Substitutions in a nanobody against a tetratricopeptide repeat protein

How can a binder cover exposed leucines and valines while accommodating the charged side chains that lie among them? That is the problem posed by this site on a tetratricopeptide repeat protein from Synechococcales, where helices and neighbouring loops mix greasy surface with aspartate, glutamate and arginine.

Target sequence: MSRDDCLREVTLDRLEEQIAVCDKVVAAYPDDPGPRNERYLLHSLAGNDEQACEDLREALRLAERLPEDELDAQLRSDLEVRRELCAEGPLTSPPTPPAPSP

Starting nanobody: QVQLQESGGGLVQTGGSLRLSCKASGRNIKLVEAAWSRQAPGKQREFVASILVVTGTTYYSGSVKGRFTVSRDNAKETVYLQMNDLKPEDSAVYYCAAYILVEDDDGTMIKNYWGRGTQVTVSS

Computed backbone of the complex, before any changes:
Amino acid sequence: MSRDDCLREVTLDRLEEQIAVCDKVVAAYPDDPGPRNERYLLHSLAGNDEQACEDLREALRLAERLPEDELDAQLRSDLEVRRELCAEGPLTSPPTPPAPSP
Amino acid sequence: QVQLQESGGGLVQTGGSLRLSCKASGRNIKLVEAAWSRQAPGKQREFVASILVVTGTTYYSGSVKGRFTVSRDNAKETVYLQMNDLKPEDSAVYYCAAYILVEDDDGTMIKNYWGRGTQVTVSS
């Protein structure tokens, strides 16, 4: 199993299967923030908001413990953007547009 | 080759409006999630707004909620940030980041991309 398997061969209509793959990746690399940051995305897409935010918070804790040269620059930037997403509670639904506006 | 590019920045008066665009270009791509962040000189980069493009779910930072709106144009693989009632403290370089589903000969994968940023300056 590869560190990169969380977001490989993704099918958006079978997210539970991909989450199960990513569960194994997270278990194999428990100190790597990458797989948890990726499982956050899978859970968010599946509507699993609590599990998504658990993964994000742990990814942030893990990233803070790593030396700068061990944290991928793209992952660092992604975590900076995501840092606030779970601070204020669960995801909110977008407003429904009024019909027949377009 | 997949690229992500912001546009639409500029100079505007306090109380004014701007619309930023973040366009994904490449073959066989689909935006999955996009986020806007910003960085002013001497400050840390901060989250502005995001959209799970596939589901339509949106998030806003407290500082922009009610003034900014994120949206998507499915046909153009583009997300927008509509910024209304702009204030001098909104002045910053605005960055777009996205997770993009990419289908190529090696398979299908979701990858993370960043744009180069676009400057927004709000004068008093």

All structures and effects on binding here are computed from models of the complex, not measured. Residues are numbered sequentially along each chain, without an antibody scheme. Substitutions are always in the nanobody, whose binding loops are CDR1, CDR2 and CDR3. Each mutant is made from, and compared with, the best design so far, called the incumbent.

The first mutant is T57Q/Y99W. In CDR2, T57 grazes target T92. In CDR3, Y99 lies against target L7, L41, D78 and R82 and hydrogen-bonds to N37 and D78. Predicted affinity decreases. Glutamine makes only glancing contact, while tryptophan keeps the packing and the bond to D78 but loses the one to N37. The larger ring may fit less comfortably, though the two substitutions cannot be separated.

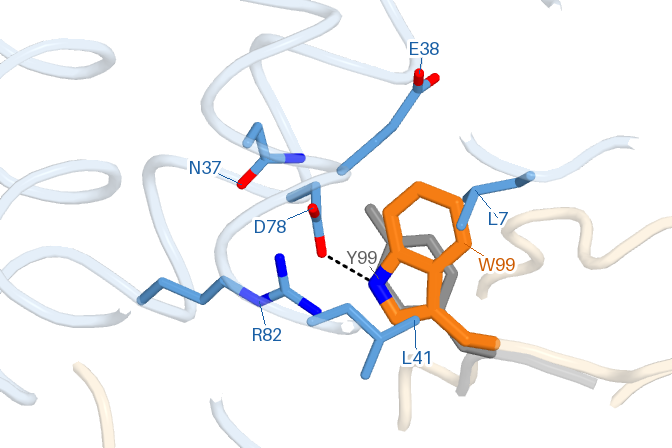
Y99W near target L7, N37, L41, D78 and R82, with the old side chain gray, the new one orange and target residues blue. Only one of the repeated predictions is pictured each time, with dashes for its possible hydrogen bonds; some don't hold up in repeat predictions, and the text doesn't count them.

V32F/I110A alters V32 in CDR1, which rests on target L41 and L45, and I110 in CDR3, which touches target L7 and V10 and pairs its backbone with that of L7. Predicted binding is greatly reduced. The model cannot place this nanobody reliably, so no new contacts can be read. Crowding by phenylalanine and lost hydrophobic cover with alanine are both plausible.

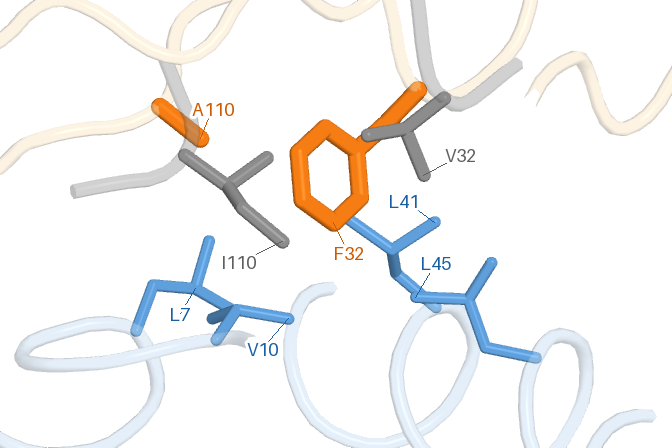
V32F/I110A with target L7, V10, L41 and L45.

In K30G/T58L/Y59L, the old lysine touches target L12, the threonine skims T92 and P94, and the tyrosine covers L85 and L91 while hydrogen-bonding to the L91 backbone. The mutant ranks far lower. Binder G30 and L58 make no stable contact, L59 meets target L85 and P94, and binder V32 and Y99 each lose some packing. The interface seems to loosen broadly, with no single cause evident.

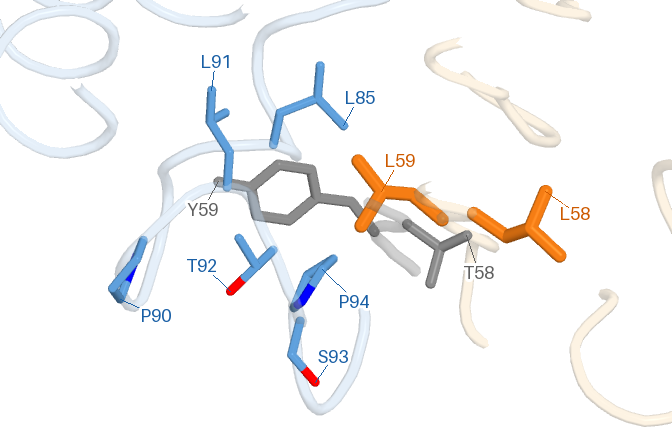
T58L/Y59L with target L85, L91, T92 and P94.

S50I/T57V/Y99A changes two CDR2 residues that brush target L85 and T92, along with the tyrosine among target L7, L41, D78 and R82. The combination is predicted to be strongly deleterious. Isoleucine and valine now pack against L85 and T92, but alanine reaches only L41. The added packing probably cannot make up for the space vacated by the ring.

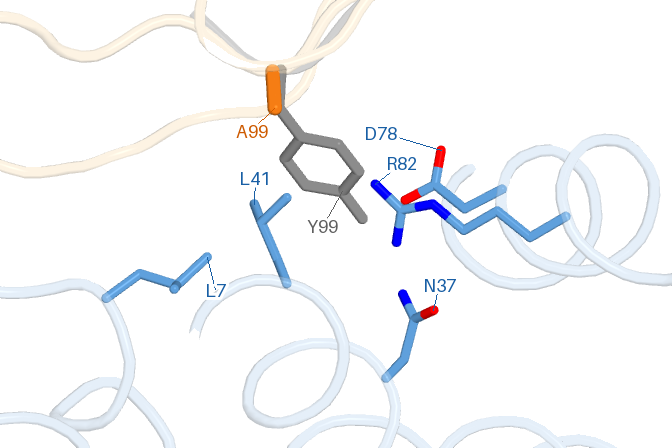
Y99A with target L7, N37, L41, D78 and R82.

Y59F/L101D/N112H replaces the tyrosine on target L85 and L91, a CDR3 leucine on target L12, and a CDR3 asparagine that touches target Q74 and bonds to it through the binder backbone. Predicted binding is improved, and this mutant becomes the incumbent. F59 keeps both leucine contacts without the hydrogen bond, D101 only grazes target V10, and H112 lies against target D78. Binder T108 also gains a backbone hydrogen bond to target E9. Histidine may suit its acidic neighbour, but the credit belongs to the set.

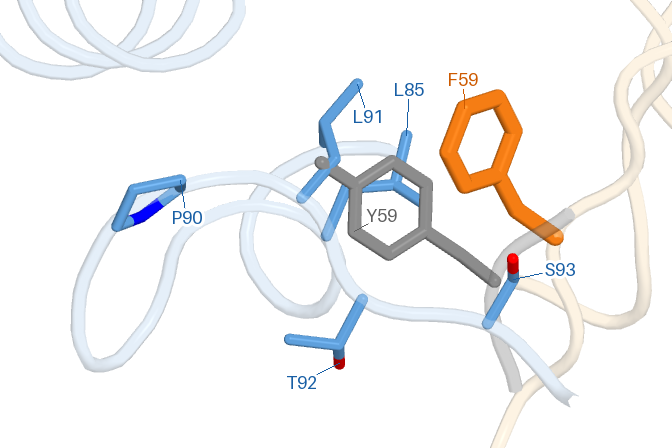
Y59F with target L85 and the loop from P90 to S93.

F59Y/Y99R/D101L reverts the phenylalanine on target L85 and L91 and the aspartate near V10. It also replaces binder Y99, which at this stage touches target L7 and L41 and bonds to N37. Predicted affinity decreases sharply, and no dependable binding geometry emerges. Since both restored residues occur in the starting design, arginine is the likeliest cause, perhaps because it brings charge to a leucine-lined spot.

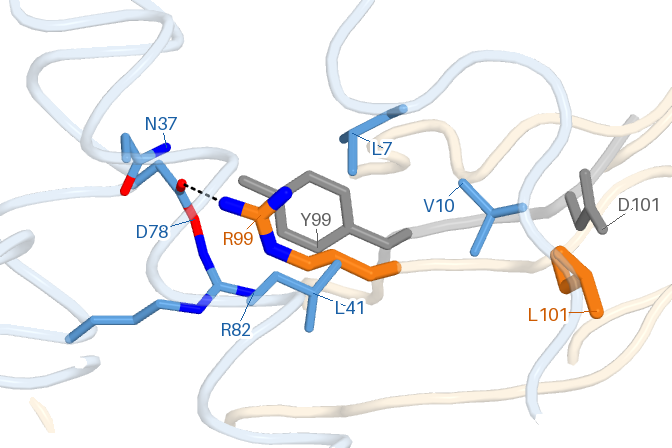
Y99R/D101L with target L7, V10, L41, D78 and R82.

Both substitutions of V54W/F59L are in CDR2, where V54 now touches target L12 and F59 covers target L85 and L91. The pair is predicted to be beneficial and is carried forward into a new incumbent. Tryptophan spans target V10, L12 and L45, while leucine settles against L91 and S93. The broad indole ring plausibly covers a hydrophobic patch that valine only partly reaches. Leucine at 59 is evidently acceptable here, despite its presence in an earlier low-ranking mutant.

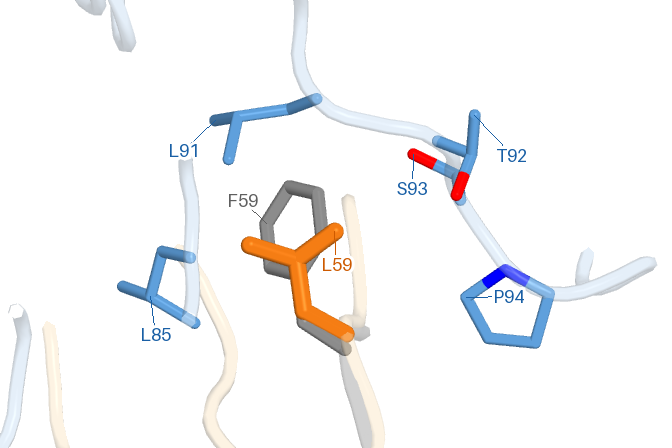
F59L with target L85, L91 and S93.

V32N/G56A/T108A involves a valine on target L45, a glycine with no lasting contact, and a threonine whose backbone hydrogen-bonds to target E9. It ranks far below the incumbent. A108 preserves the backbone bonds and A56 remains out of contact, but N32 only skims target L41 and L45. A polar amide facing leucines is the most visible liability, although it is not tested alone.

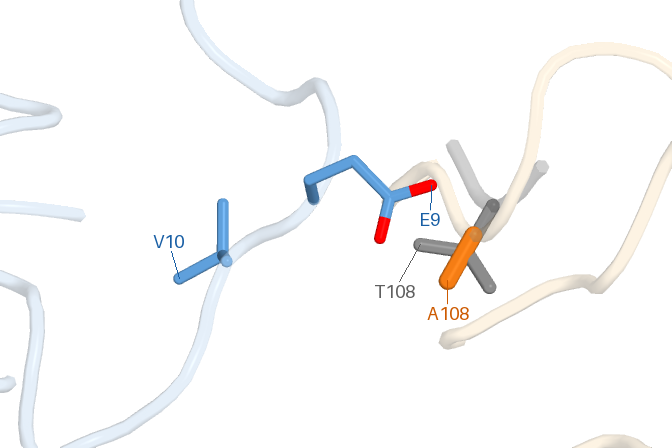
T108A with target E9 and V10.

T55P/D101T/T108R changes that same threonine, together with T55, lightly touching target L12 and L45, and D101, near target V10. These substitutions are predicted to be very harmful. P55 and T101 have no steady partner, R108 loses the backbone bonds to target E9, and binder W54 leaves target V10 and L45. Proline may distort CDR2, and arginine may unsettle CDR3 beside the positively charged target R8.

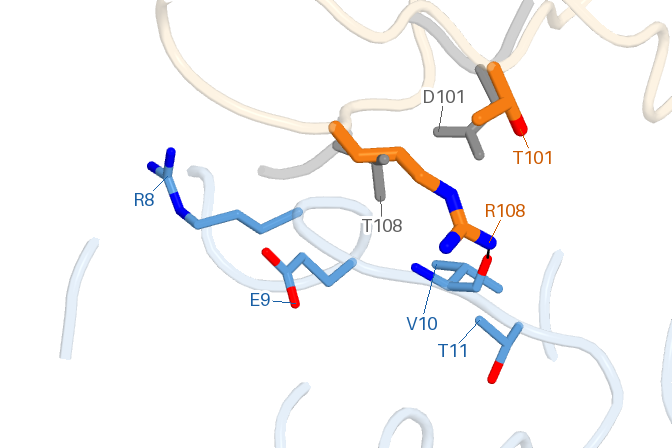
D101T/T108R with target R8, E9, V10 and T11.

In L59M/G107P, the leucine starts on target L91 and S93, and the CDR3 glycine just reaches target E9. Predicted binding is essentially unchanged, so the incumbent stays. Methionine turns to target L85 and proline packs against R8 and E9, while binder T108 gives up one bond to E9. Gains and losses appear to cancel.

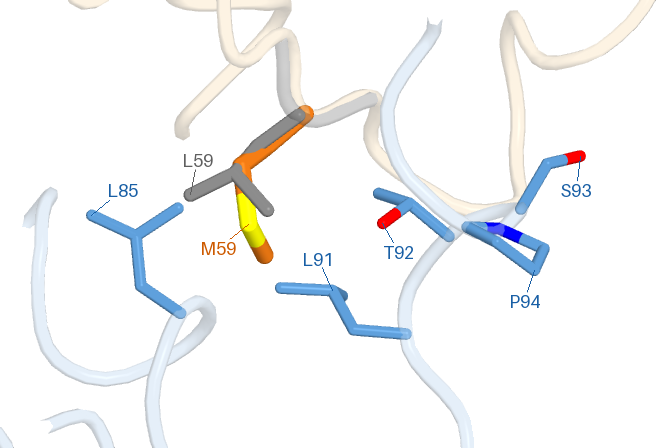
L59M with target L85, L91 and S93.

L59Y/Y99R replaces the same leucine and the tyrosine that touches target L7 and L41 and bonds to N37 and D78. There is a large decrease in predicted affinity. The nanobody shifts, with Y59 on target L91. R99 forms a salt bridge with target D78, but it loses L7 and comes close to target R82. Repulsion and poorer hydrophobic packing may outweigh the salt bridge, which is why a new charge must be judged against all its neighbours.

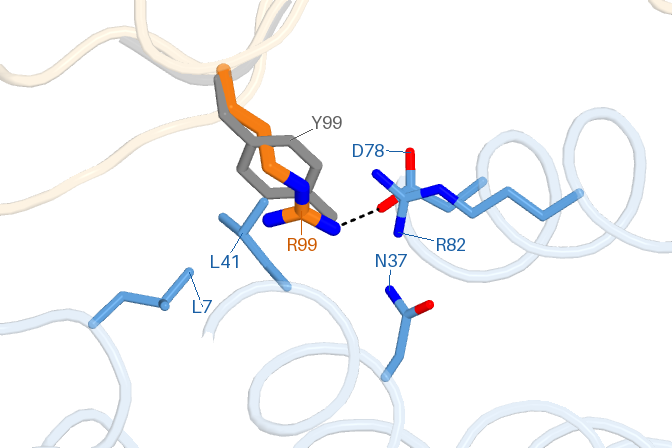
Y99R with target L7, L41, D78 and R82.

W54H/T55Y alters the tryptophan spanning target V10, L12 and L45 and the adjacent threonine that grazes the two leucines. The result is predicted to be neutral and is not kept. Histidine retains only L12, but tyrosine packs against L45 and hydrogen-bonds to its backbone. The two neighbours seem to share the work that tryptophan does in the incumbent.

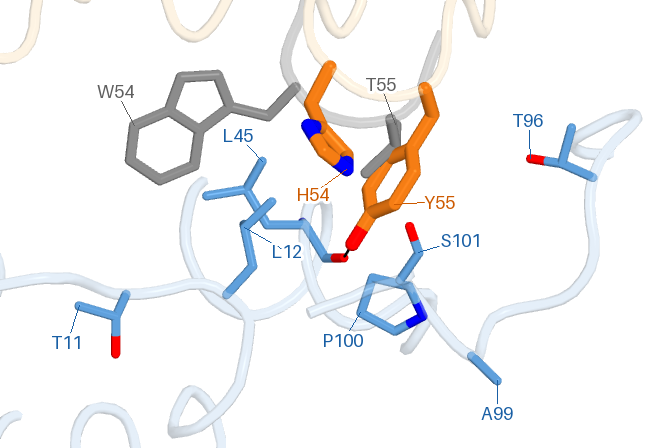
W54H/T55Y with target residues including T11, L12 and L45.

W54V/H112N restores two starting residues, replacing the tryptophan on that hydrophobic patch and the histidine on target D78. Predicted binding is reduced. Valine touches only target L12, and N112 regains its backbone bond to target Q74 but does not pack against D78. At least one of W54 and H112 therefore appears to contribute, probably through packing.

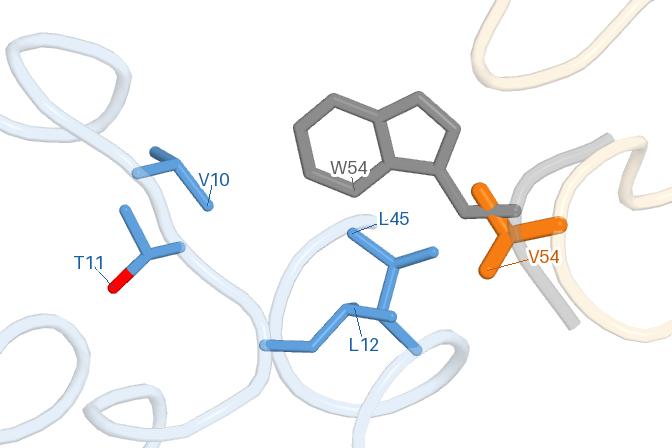
W54V with target V10, L12 and L45.

L59G/Y99M removes the side chain on target L91 and S93 and exchanges the tyrosine that contacts target L7, N37, L41 and D78. It ranks about level with the incumbent, which is retained. Glycine merely brushes target L85, and methionine packs against L41 without the hydrogen bonds. A long nonpolar side chain may fill enough of the space at 99, and new contacts by binder A35, F47 and T55 may offset losses.

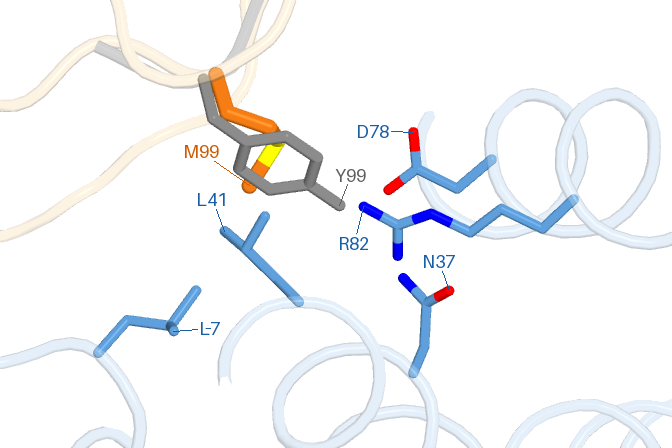
Y99M with target L7, N37, L41 and D78.

W54L/Y99F trims the residue covering target V10, L12 and L45 and removes the hydroxyl that bonds to target N37 and D78. The pair is predicted to be harmless, though it does not displace the incumbent. Leucine keeps target L12 and L45, and phenylalanine keeps L7 and L41. Binder H112 picks up a hydrogen bond to target N37. This suggests that hydrophobic filling matters more at 99 than the hydroxyl does.

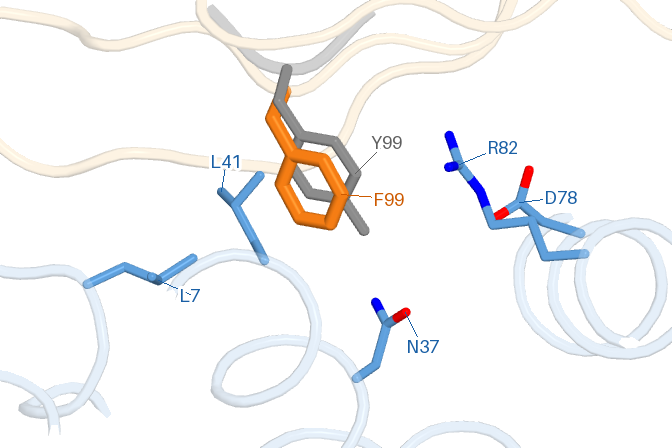
Y99F with target L7, N37, L41 and D78.

L52F/W54F/Y113T changes a CDR2 leucine on target S44 and L45, the tryptophan on V10, L12 and L45, and a CDR3 tyrosine that skims target Q74. Predicted affinity decreases greatly. F52 retains only S44, F54 retains only L12, and T113 has no stable contact. Neither new ring covers target L45, so shape probably counts here as well as hydrophobicity.

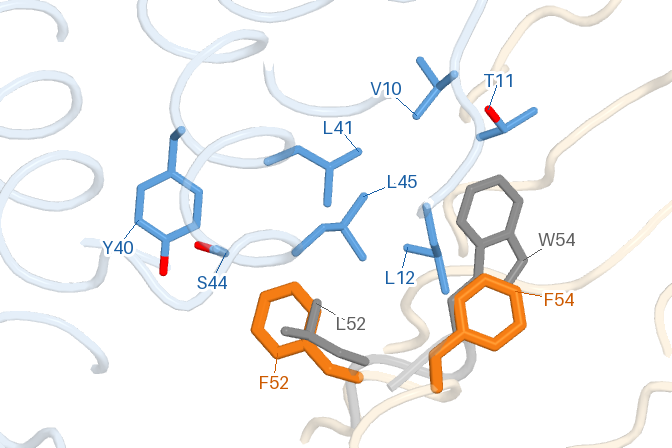
L52F/W54F with target V10, L12, S44 and L45.

In T58Y/L59W/M109E, the threonine lightly touches target S93 and P94, the leucine rests on L91 and S93, and the CDR3 methionine lies against D4 and R8. Predicted binding is about the same, and the incumbent stands. The nanobody repositions, with Y58 on target S93 and P94, W59 on target L85, and E109 on target R8. This part of the site seems able to accommodate large rings without a net benefit.

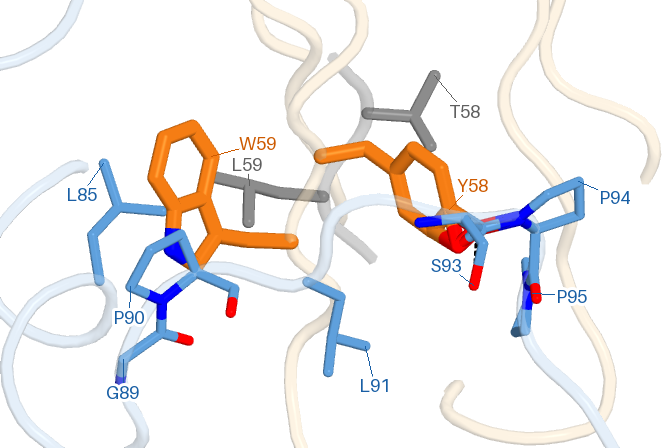
T58Y/L59W with target L85, L91, S93 and P94.

L59I/D101I puts isoleucine in place of the leucine on target L91 and S93 and the aspartate beside target V10. This mutant ranks much lower. I59 moves to target L85, I101 still only grazes V10, and the whole nanobody shifts, losing framework packing against target V81. Local contacts do not explain so large an effect, though branching close to the backbone might alter either loop.

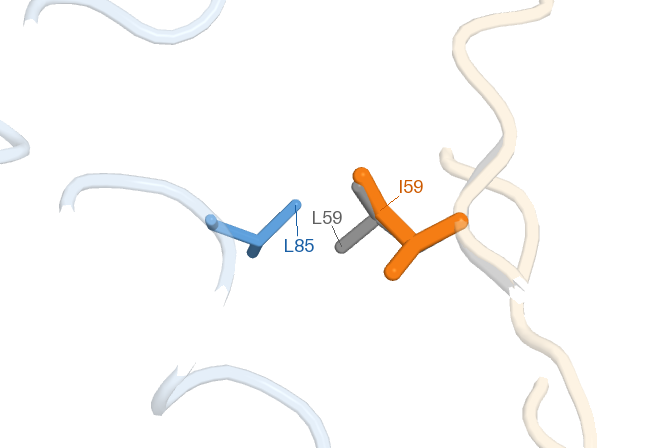
L59I with target L85, the old binder laid onto the new pose.

W54L/T55S/Y99R changes the two CDR2 residues over target L12 and L45 and the tyrosine contacting target L7, N37, L41 and D78. It is predicted to be severely deleterious, and the model finds no trustworthy arrangement of the complex. Because leucine at 54 is tolerated alongside Y99F, suspicion again falls on arginine, although serine is not excluded.

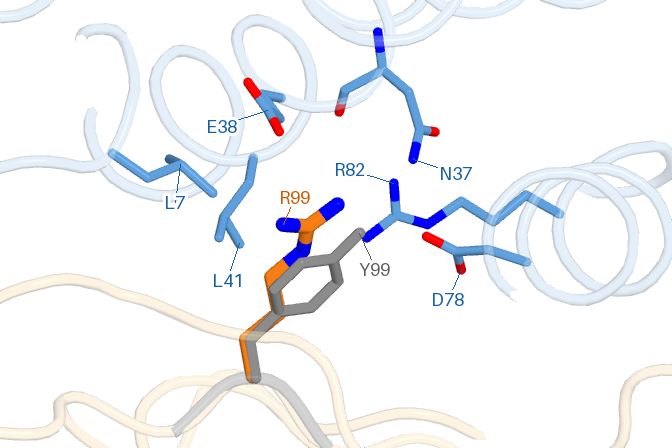
Y99R with target L7, L41, D78 and R82, the mutant laid onto the incumbent's pose.

The best design overall is V54W/Y59L/L101D/N112H relative to the start. It ranks far higher than the starting nanobody, and its interface is predicted with confidence.

Final sequence: QVQLQESGGGLVQTGGSLRLSCKASGRNIKLVEAAWSRQAPGKQREFVASILVWTGTTLYSGSVKGRFTVSRDNAKETVYLQMNDLKPEDSAVYYCAAYIDVEDDDGTMIKHYWGRGTQVTVSS

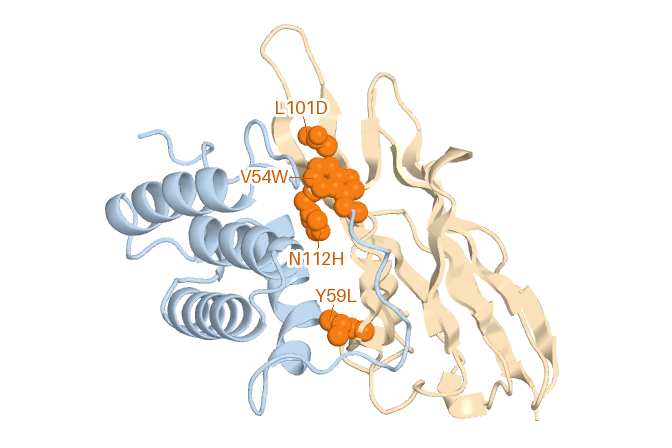
The final complex, with the target pale blue, the binder pale orange and side chains that differ from the start as orange spheres.

The predictions favor a binder that covers this target's hydrophobic patches with side chains of suitable size. At binder position 99, facing target L7 and L41, they favor tyrosine and tolerate phenylalanine or methionine. Mutants with tryptophan rank lower, and those with alanine or arginine far lower. At 54, tryptophan gives the broadest cover of target V10, L12 and L45, while leucine, or histidine beside Y55, appears acceptable. Nearby, they favor keeping the aliphatic V32 and L52 against target L45.

They also favor preserving the backbone pairing of binder T108 and I110 with target E9 and L7, and keeping H112 against target D78. The best model retains a salt bridge from binder E33 to target R82 and framework packing over target V81 and L85. Binder D101 makes little contact, yet every mutant replacing it ranks far lower, so it is prudent to keep. Position 59 is more permissive, with glycine, methionine and tryptophan all appearing in neutral mutants.

Since every mutant carries several substitutions, these preferences remain inferences. With that limit, the predictions favor avoiding positive charge or a tiny side chain at 99, polar or bulky residues at 32, and changes that pull CDR2 off target L45 or break the backbone pairing of CDR3.